The starting design was a 124-residue nanobody with no reliably modelled position on its target, a DUF3791 domain-containing protein from Bacillota. All structures and binding effects described here were predicted by a model, and none is an experimental finding.

Target sequence: MKEEILNQEVFSFIIYMIHACANRWKKTAAQVYFALKQSGCLNHYLIPNYDILHTQSTDFVVKDIEEYLVKKEVIV

Starting nanobody: QVQLQESGGGLVQPGGSLRLSCAASGFTFSTYVMSWVRQAPGEGREWVSGILRNSGDTDYADSVKGRFTIARDNVKNTLYLLMDSLKSDDTAVYYCAKTYLDISSPGGRLSTSWGQGTQVTVSS

Numbering is sequential along each chain, and residues belong to the nanobody unless marked as the target's. The template means the best design at the time.

## Round 1: Leu52Phe/Asp57Ser

These CDR2 changes enlarged a hydrophobic side chain and removed a negative charge, at positions with no assignable partners. They were predicted to be damaging and were dropped. The variant also lacked a settled pose, so contacts offered no explanation.

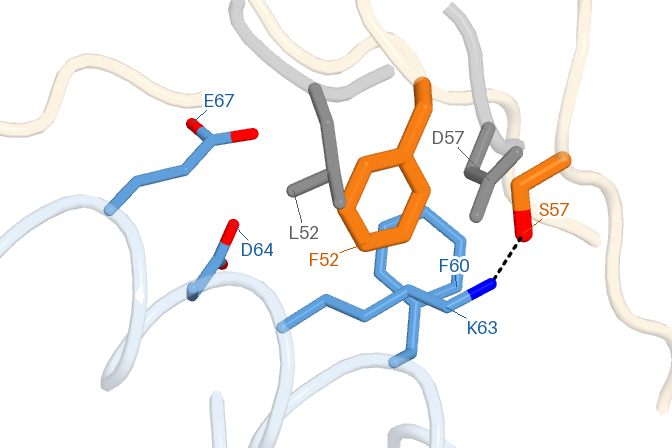
Leu52Phe/Asp57Ser with target Phe60, Lys63, Asp64 and Glu67, showing old side chains in gray, new ones in orange and target residues in blue. Each close-up shows one of several predicted models, with close polar atoms joined by dashes; the text counts only contacts that most of the models share.

## Round 2: Val33Leu/Asp57Gly

Val33 in CDR1 was lengthened and Asp57 lost its side chain; neither had known contacts. The prediction was that this pair was damaging, and the template stayed. Placement remained uncertain. Both rounds so far had removed Asp57, hinting at a role for it without isolating one.

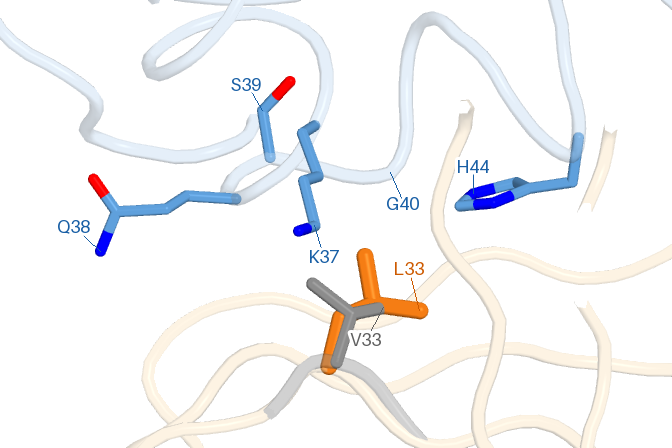
Val33Leu, with the old binder laid onto the new pose, beside target Lys37, Gln38, Ser39 and His44.

## Round 3: Thr31Ile/Asp59Glu

In the still unplaced template, CDR1's Thr31 became hydrophobic and CDR2's Asp59 became a longer acid. Predicted to be damaging, the pair was set aside. No dependable pose emerged to show why.

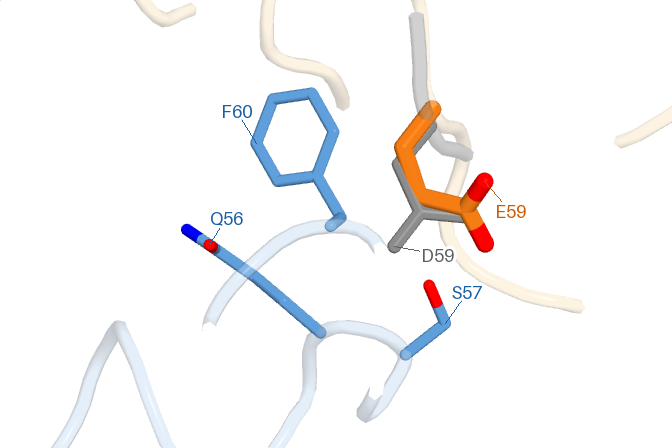
Asp59Glu with target Gln56, Ser57 and Phe60.

## Round 4: Asn54Ser/Tyr100Gly

Two residues without defined partners shrank, Asn54 in CDR2 and Tyr100 in CDR3. This was predicted to be advantageous, and the variant became the template.

Contacts could now be assigned: Ser54 made a backbone hydrogen bond to target Glu67, while Gly100 grazed target Tyr45 and Asp64. Removing the ring may have let CDR3 fit against the target, although the two changes were not separated.

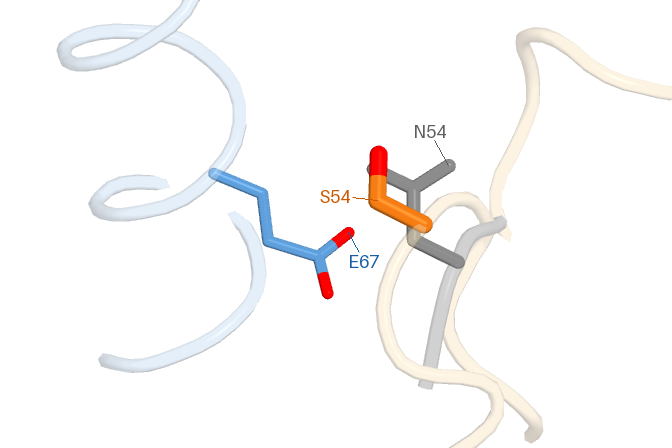
Asn54Ser with target Glu67.

## Round 5: Thr99Ile/Arg109Tyr

In CDR3, Thr99 had brushed target Gln56 and Arg109 had brushed target His44. Their replacement was predicted to be tolerated, with no gain to carry forward. Ile99 packed against target Ile52 and Tyr109 stayed marginal, but Leu110 lost its packing on target Tyr45. Gain and loss may have cancelled.

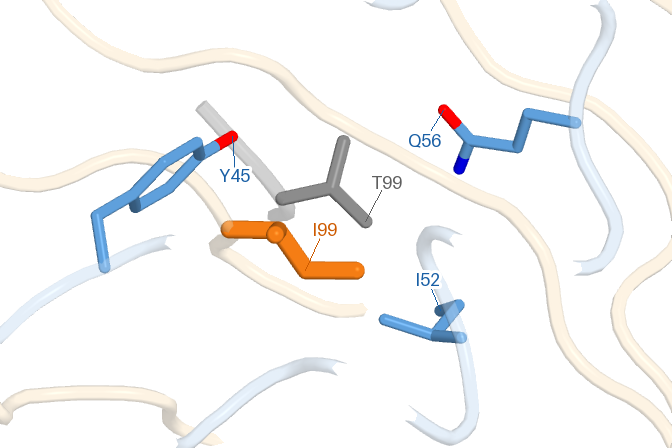
Thr99Ile with target Tyr45, Ile52 and Gln56.

## Round 6: Leu52Phe/Ser54Asp

Leu52 had rested against target Phe60, Lys63, Asp64 and Glu67, while Ser54 bonded through the backbone to that glutamate. The changes came out as neutral in the prediction and were not kept.

Phe52 retained the same partners, suggesting room for a larger hydrophobic group. Asp54 had no stable contact, and Ser55 lost its backbone bond to target Glu67. Possible compensation came from an Arg45 salt bridge to target Asp51, a Trp47 backbone bond to target Thr55, and Leu101 packing against target Asp64.

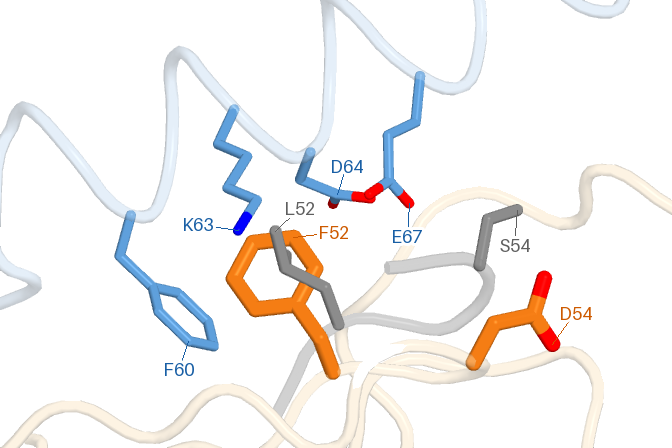
Leu52Phe/Ser54Asp with target Phe60, Lys63, Asp64 and Glu67.

## Round 7: Ser55Arg

Ser55 in CDR2 had hydrogen-bonded to target Glu67 through both backbone and side chain. Arginine was predicted to be tolerated, leaving the template unchanged. Despite its opposite charge, it only skimmed the glutamate, and Ser54's backbone bond disappeared too. These bonds therefore seemed dispensable in this setting.

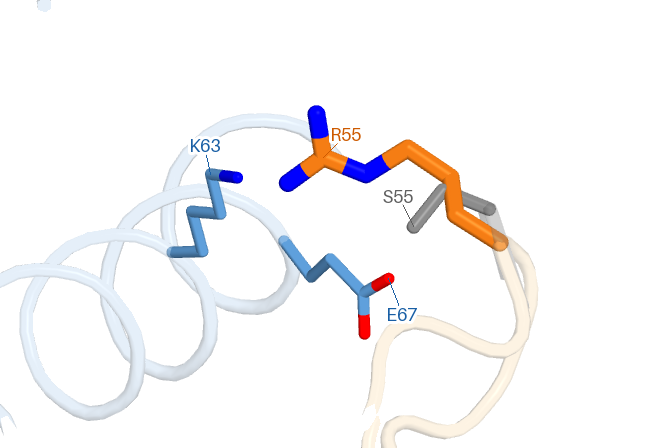
Ser55Arg with target Lys63 and Glu67.

## Round 8: Ile103Leu

Ile103 in CDR3 had lain against target Tyr68 and Lys71. Its isomer made essentially no predicted difference and was not adopted. Leucine kept both partners, so hydrophobic bulk probably mattered more than branching.

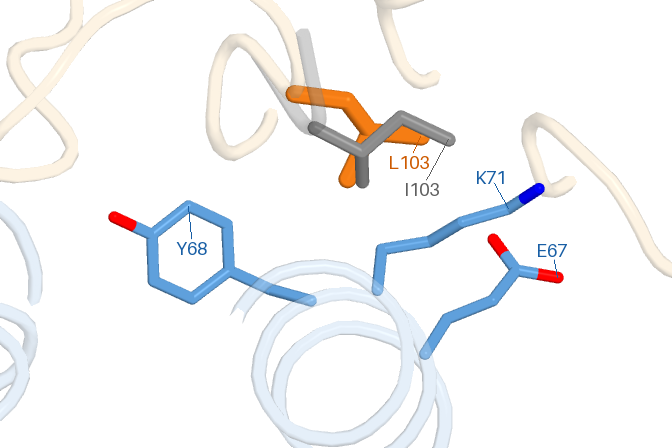
Ile103Leu with target Glu67, Tyr68 and Lys71.

## Round 9: Gly100Tyr/Arg109Lys

Tyrosine returned where Gly100 had lightly touched target Tyr45 and Asp64, and lysine replaced Arg109 at the edge of target His44. The pair was predicted to be severely damaging and was discarded.

The nanobody no longer had a clear placement. Because lysine preserved the charge and position 109 had already accepted tyrosine, crowding at position 100 was the likelier cause.

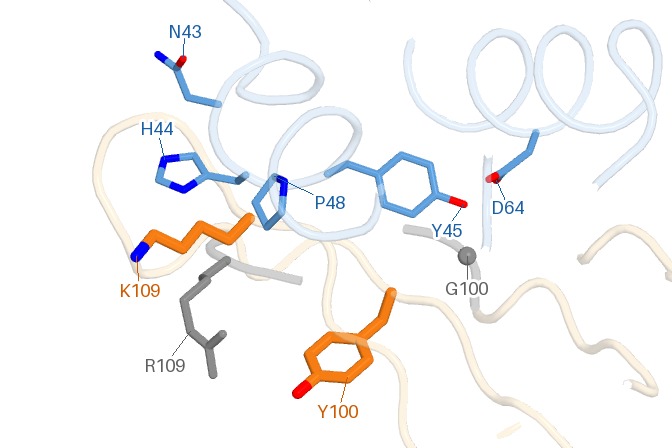
Gly100Tyr/Arg109Lys, laid onto the earlier design's pose, with target His44, Tyr45, Pro48 and Asp64.

## Round 10: Leu101Gly/Ser111Gly

Two CDR3 side chains were removed. Leu101 had packed against target Cys41, Tyr45 and Tyr68, whereas Ser111 had no consistent partner. The result was predicted to be strongly advantageous and became the template.

Gly101 only grazed target His44 and Asn49, and Gly111 target Pro48 and Asn49. The gains lay nearby: Thr99 packed against target Tyr45 and Asn49, and Gly100 formed a backbone bond to that asparagine, although Leu110 lost its packing on target Tyr45. Glycine takes little space and permits unusual backbone angles, so the pair plausibly let the loop settle into a better fit.

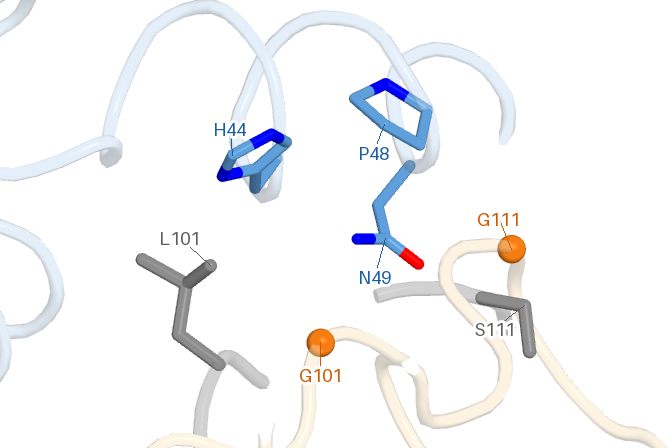
Leu101Gly/Ser111Gly, with the old binder laid onto the new pose, beside target His44, Pro48 and Asn49.

## Round 11: Ser54Met/Thr99Ser

Ser54 had its backbone bond to target Glu67, and Thr99 lay against target Tyr45 and Asn49. These changes were predicted to be tolerated but were not retained. Met54 kept the bond and added packing on the glutamate, while Ser99 packed only on the tyrosine, perhaps an even trade.

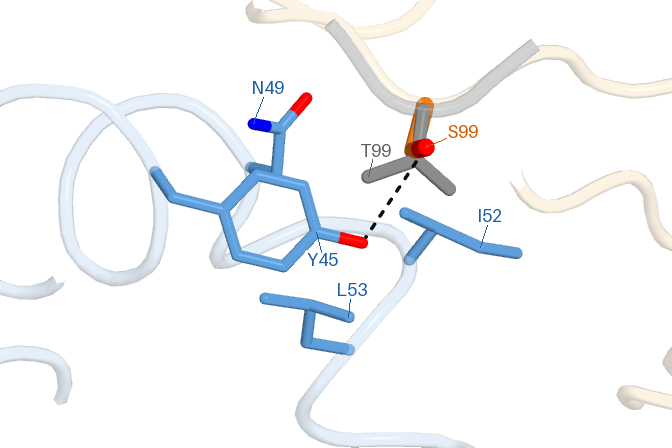
Thr99Ser with target Tyr45, Asn49, Ile52 and Leu53.

## Round 12: Gly50Met/Leu52Lys

In CDR2, Gly50 had just reached target Phe60, and Leu52 covered target Phe60, Lys63, Asp64 and Glu67. A heavily damaging effect was predicted, so the template stood.

No trustworthy pose remained. Methionine may have crowded the target's ring, or lysine may have put charge where hydrophobic packing was needed.

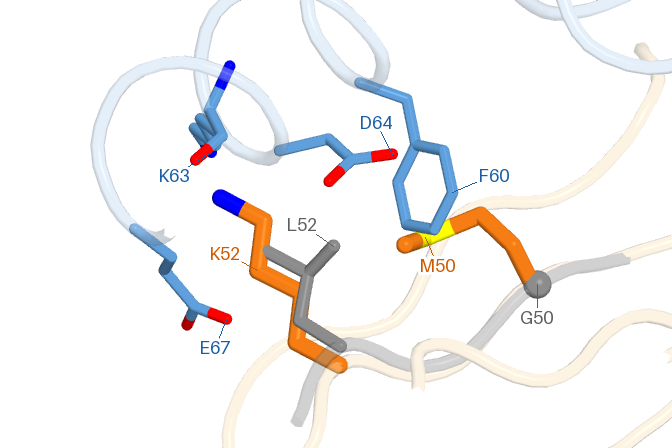
Gly50Met/Leu52Lys, laid onto the earlier design's pose, with target Phe60, Lys63, Asp64 and Glu67.

## Round 13: Thr31Asp

Thr31 in CDR1 had made no lasting contact. Aspartate was predicted to be advantageous and was carried forward.

Asp31 formed a salt bridge with target Lys71, the likely source of the benefit. Elsewhere, Asp102 gained a backbone bond to target Lys72, while packing was lost between Ile103 and that lysine and between Thr99 and target Asn49.

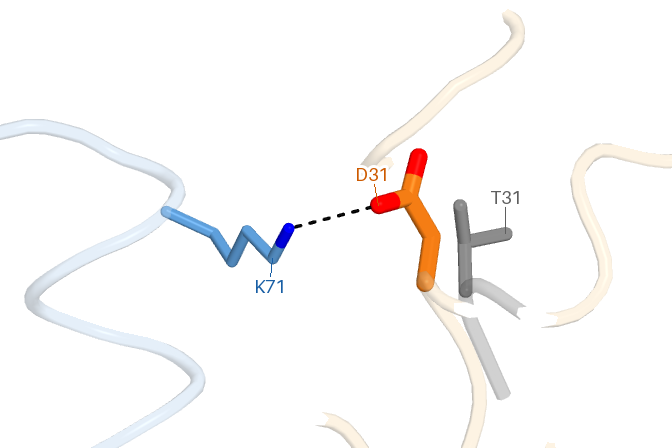
Thr31Asp with target Lys71.

## Round 14: Asp59Leu/Ala97Ile

Asp59 had hydrogen-bonded to target Ser57 and leaned on target Phe60; Ala97 in CDR3 scarcely reached target Ile52. Together the changes were predicted to be highly damaging, and neither was kept.

Both new side chains packed against those same partners, but leucine could not supply the hydrogen bond. Also lost were Thr99's packing on target Tyr45, Asp102's backbone bond to target Lys72 and Leu110's packing on target His44. The added hydrophobic contact apparently did not repay these losses.

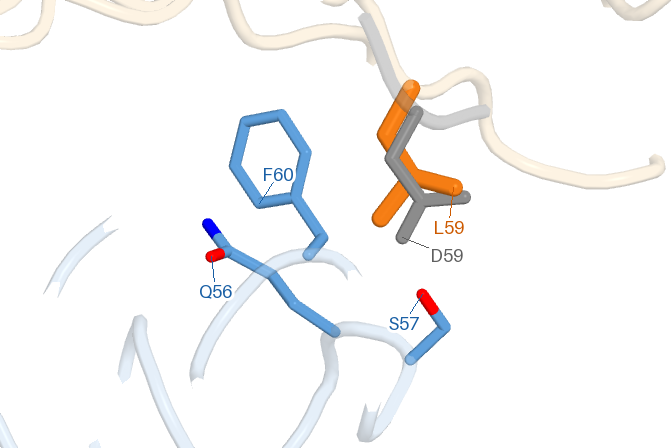
Asp59Leu with target Gln56, Ser57 and Phe60.

## Round 15: Ala97Met

Ala97, at the fringe of target Ile52, was now enlarged alone. Methionine was predicted to be tolerated, and the template kept alanine.

Met97 packed against target Ile52, while Thr99 lost its hydrogen bond to target Tyr45 and the Asp102 and Leu110 losses recurred. That these cost so little overall cast suspicion on Asp59Leu in the previous round, though branched isoleucine might fit position 97 less easily than flexible methionine.

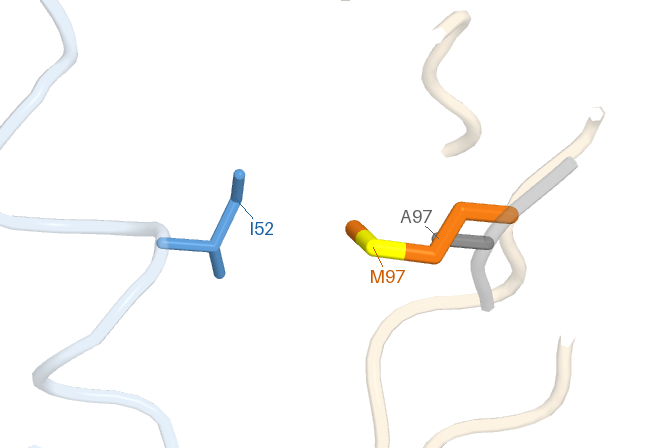
Ala97Met with target Ile52.

## Round 16: Arg53His/Asp59Thr

Arg53 in CDR2 had formed salt bridges with target Asp64 and Glu67, hydrogen-bonded to both and to target Tyr45, and packed against target Tyr68. Asp59 had engaged target Ser57 and Phe60. Replacing them was predicted to be severely damaging, and the variant was dropped.

Its pose became uncertain. Histidine, shorter and mostly uncharged, probably could not sustain arginine's network, though losing Asp59 may have contributed.

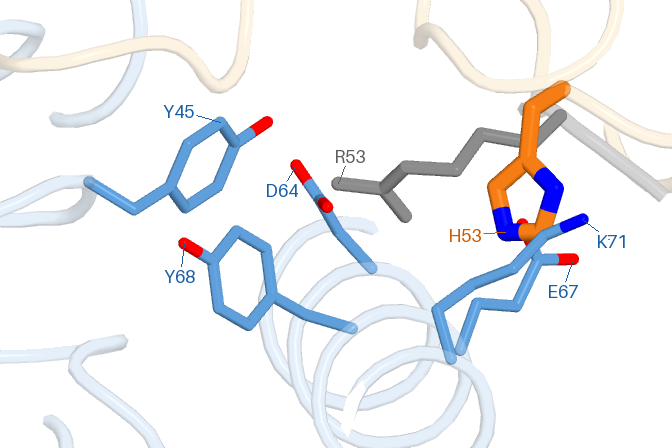
Arg53His, laid onto the earlier design's pose, with target Tyr45, Asp64, Glu67 and Tyr68.

## The best design and what the target wants

The best design came from round 13 and carried Thr31Asp/Asn54Ser/Tyr100Gly/Leu101Gly/Ser111Gly. It was predicted to be far better than the start, with moderate confidence in its interface.

Final nanobody: QVQLQESGGGLVQPGGSLRLSCAASGFTFSDYVMSWVRQAPGEGREWVSGILRSSGDTDYADSVKGRFTIARDNVKNTLYLLMDSLKSDDTAVYYCAKTGGDISSPGGRLGTSWGQGTQVTVSS

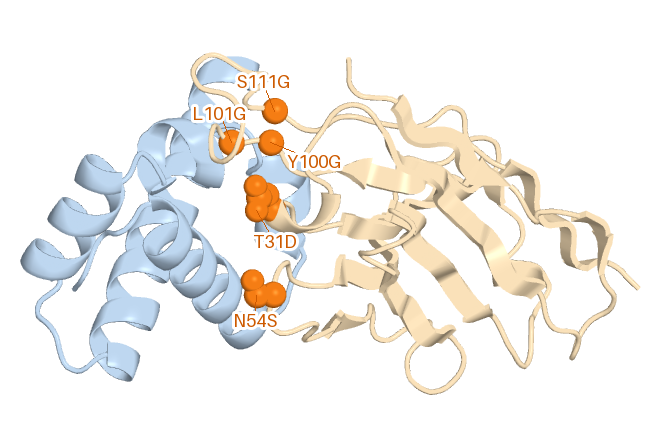
The final complex, with the target pale blue, the binder pale orange and side chains that differ from the start as orange spheres.

The predictions favored a CDR2 anchored on the target helix bearing Phe60, Lys63, Asp64 and Glu67. That meant arginine at 53 facing the acids, leucine or phenylalanine at 52, Asp57 pairing with target Lys63, and Asp59 bonding to target Ser57. Val33 and framework Trp47 added packing on target Phe60 and Gln56, respectively, while positions 54 and 55 were permissive.

They also favored acids at 31 and 102 for target Lys71 and Lys72, and isoleucine or leucine at 103 against target Tyr68. Glycines at 100, 101 and 111 suited a CDR3 that set Thr99 on target Tyr45, laid Leu110 on target His44 and Pro48, and made backbone bonds from 100, 110 and 112 to target Asn49.

The changes to avoid, all inferred from paired changes, were bulk at 50 or 100, lysine at 52, and loss of Arg53, Asp59 or possibly Asp57. Extra hydrophobic packing on target Ile52 brought no predicted gain.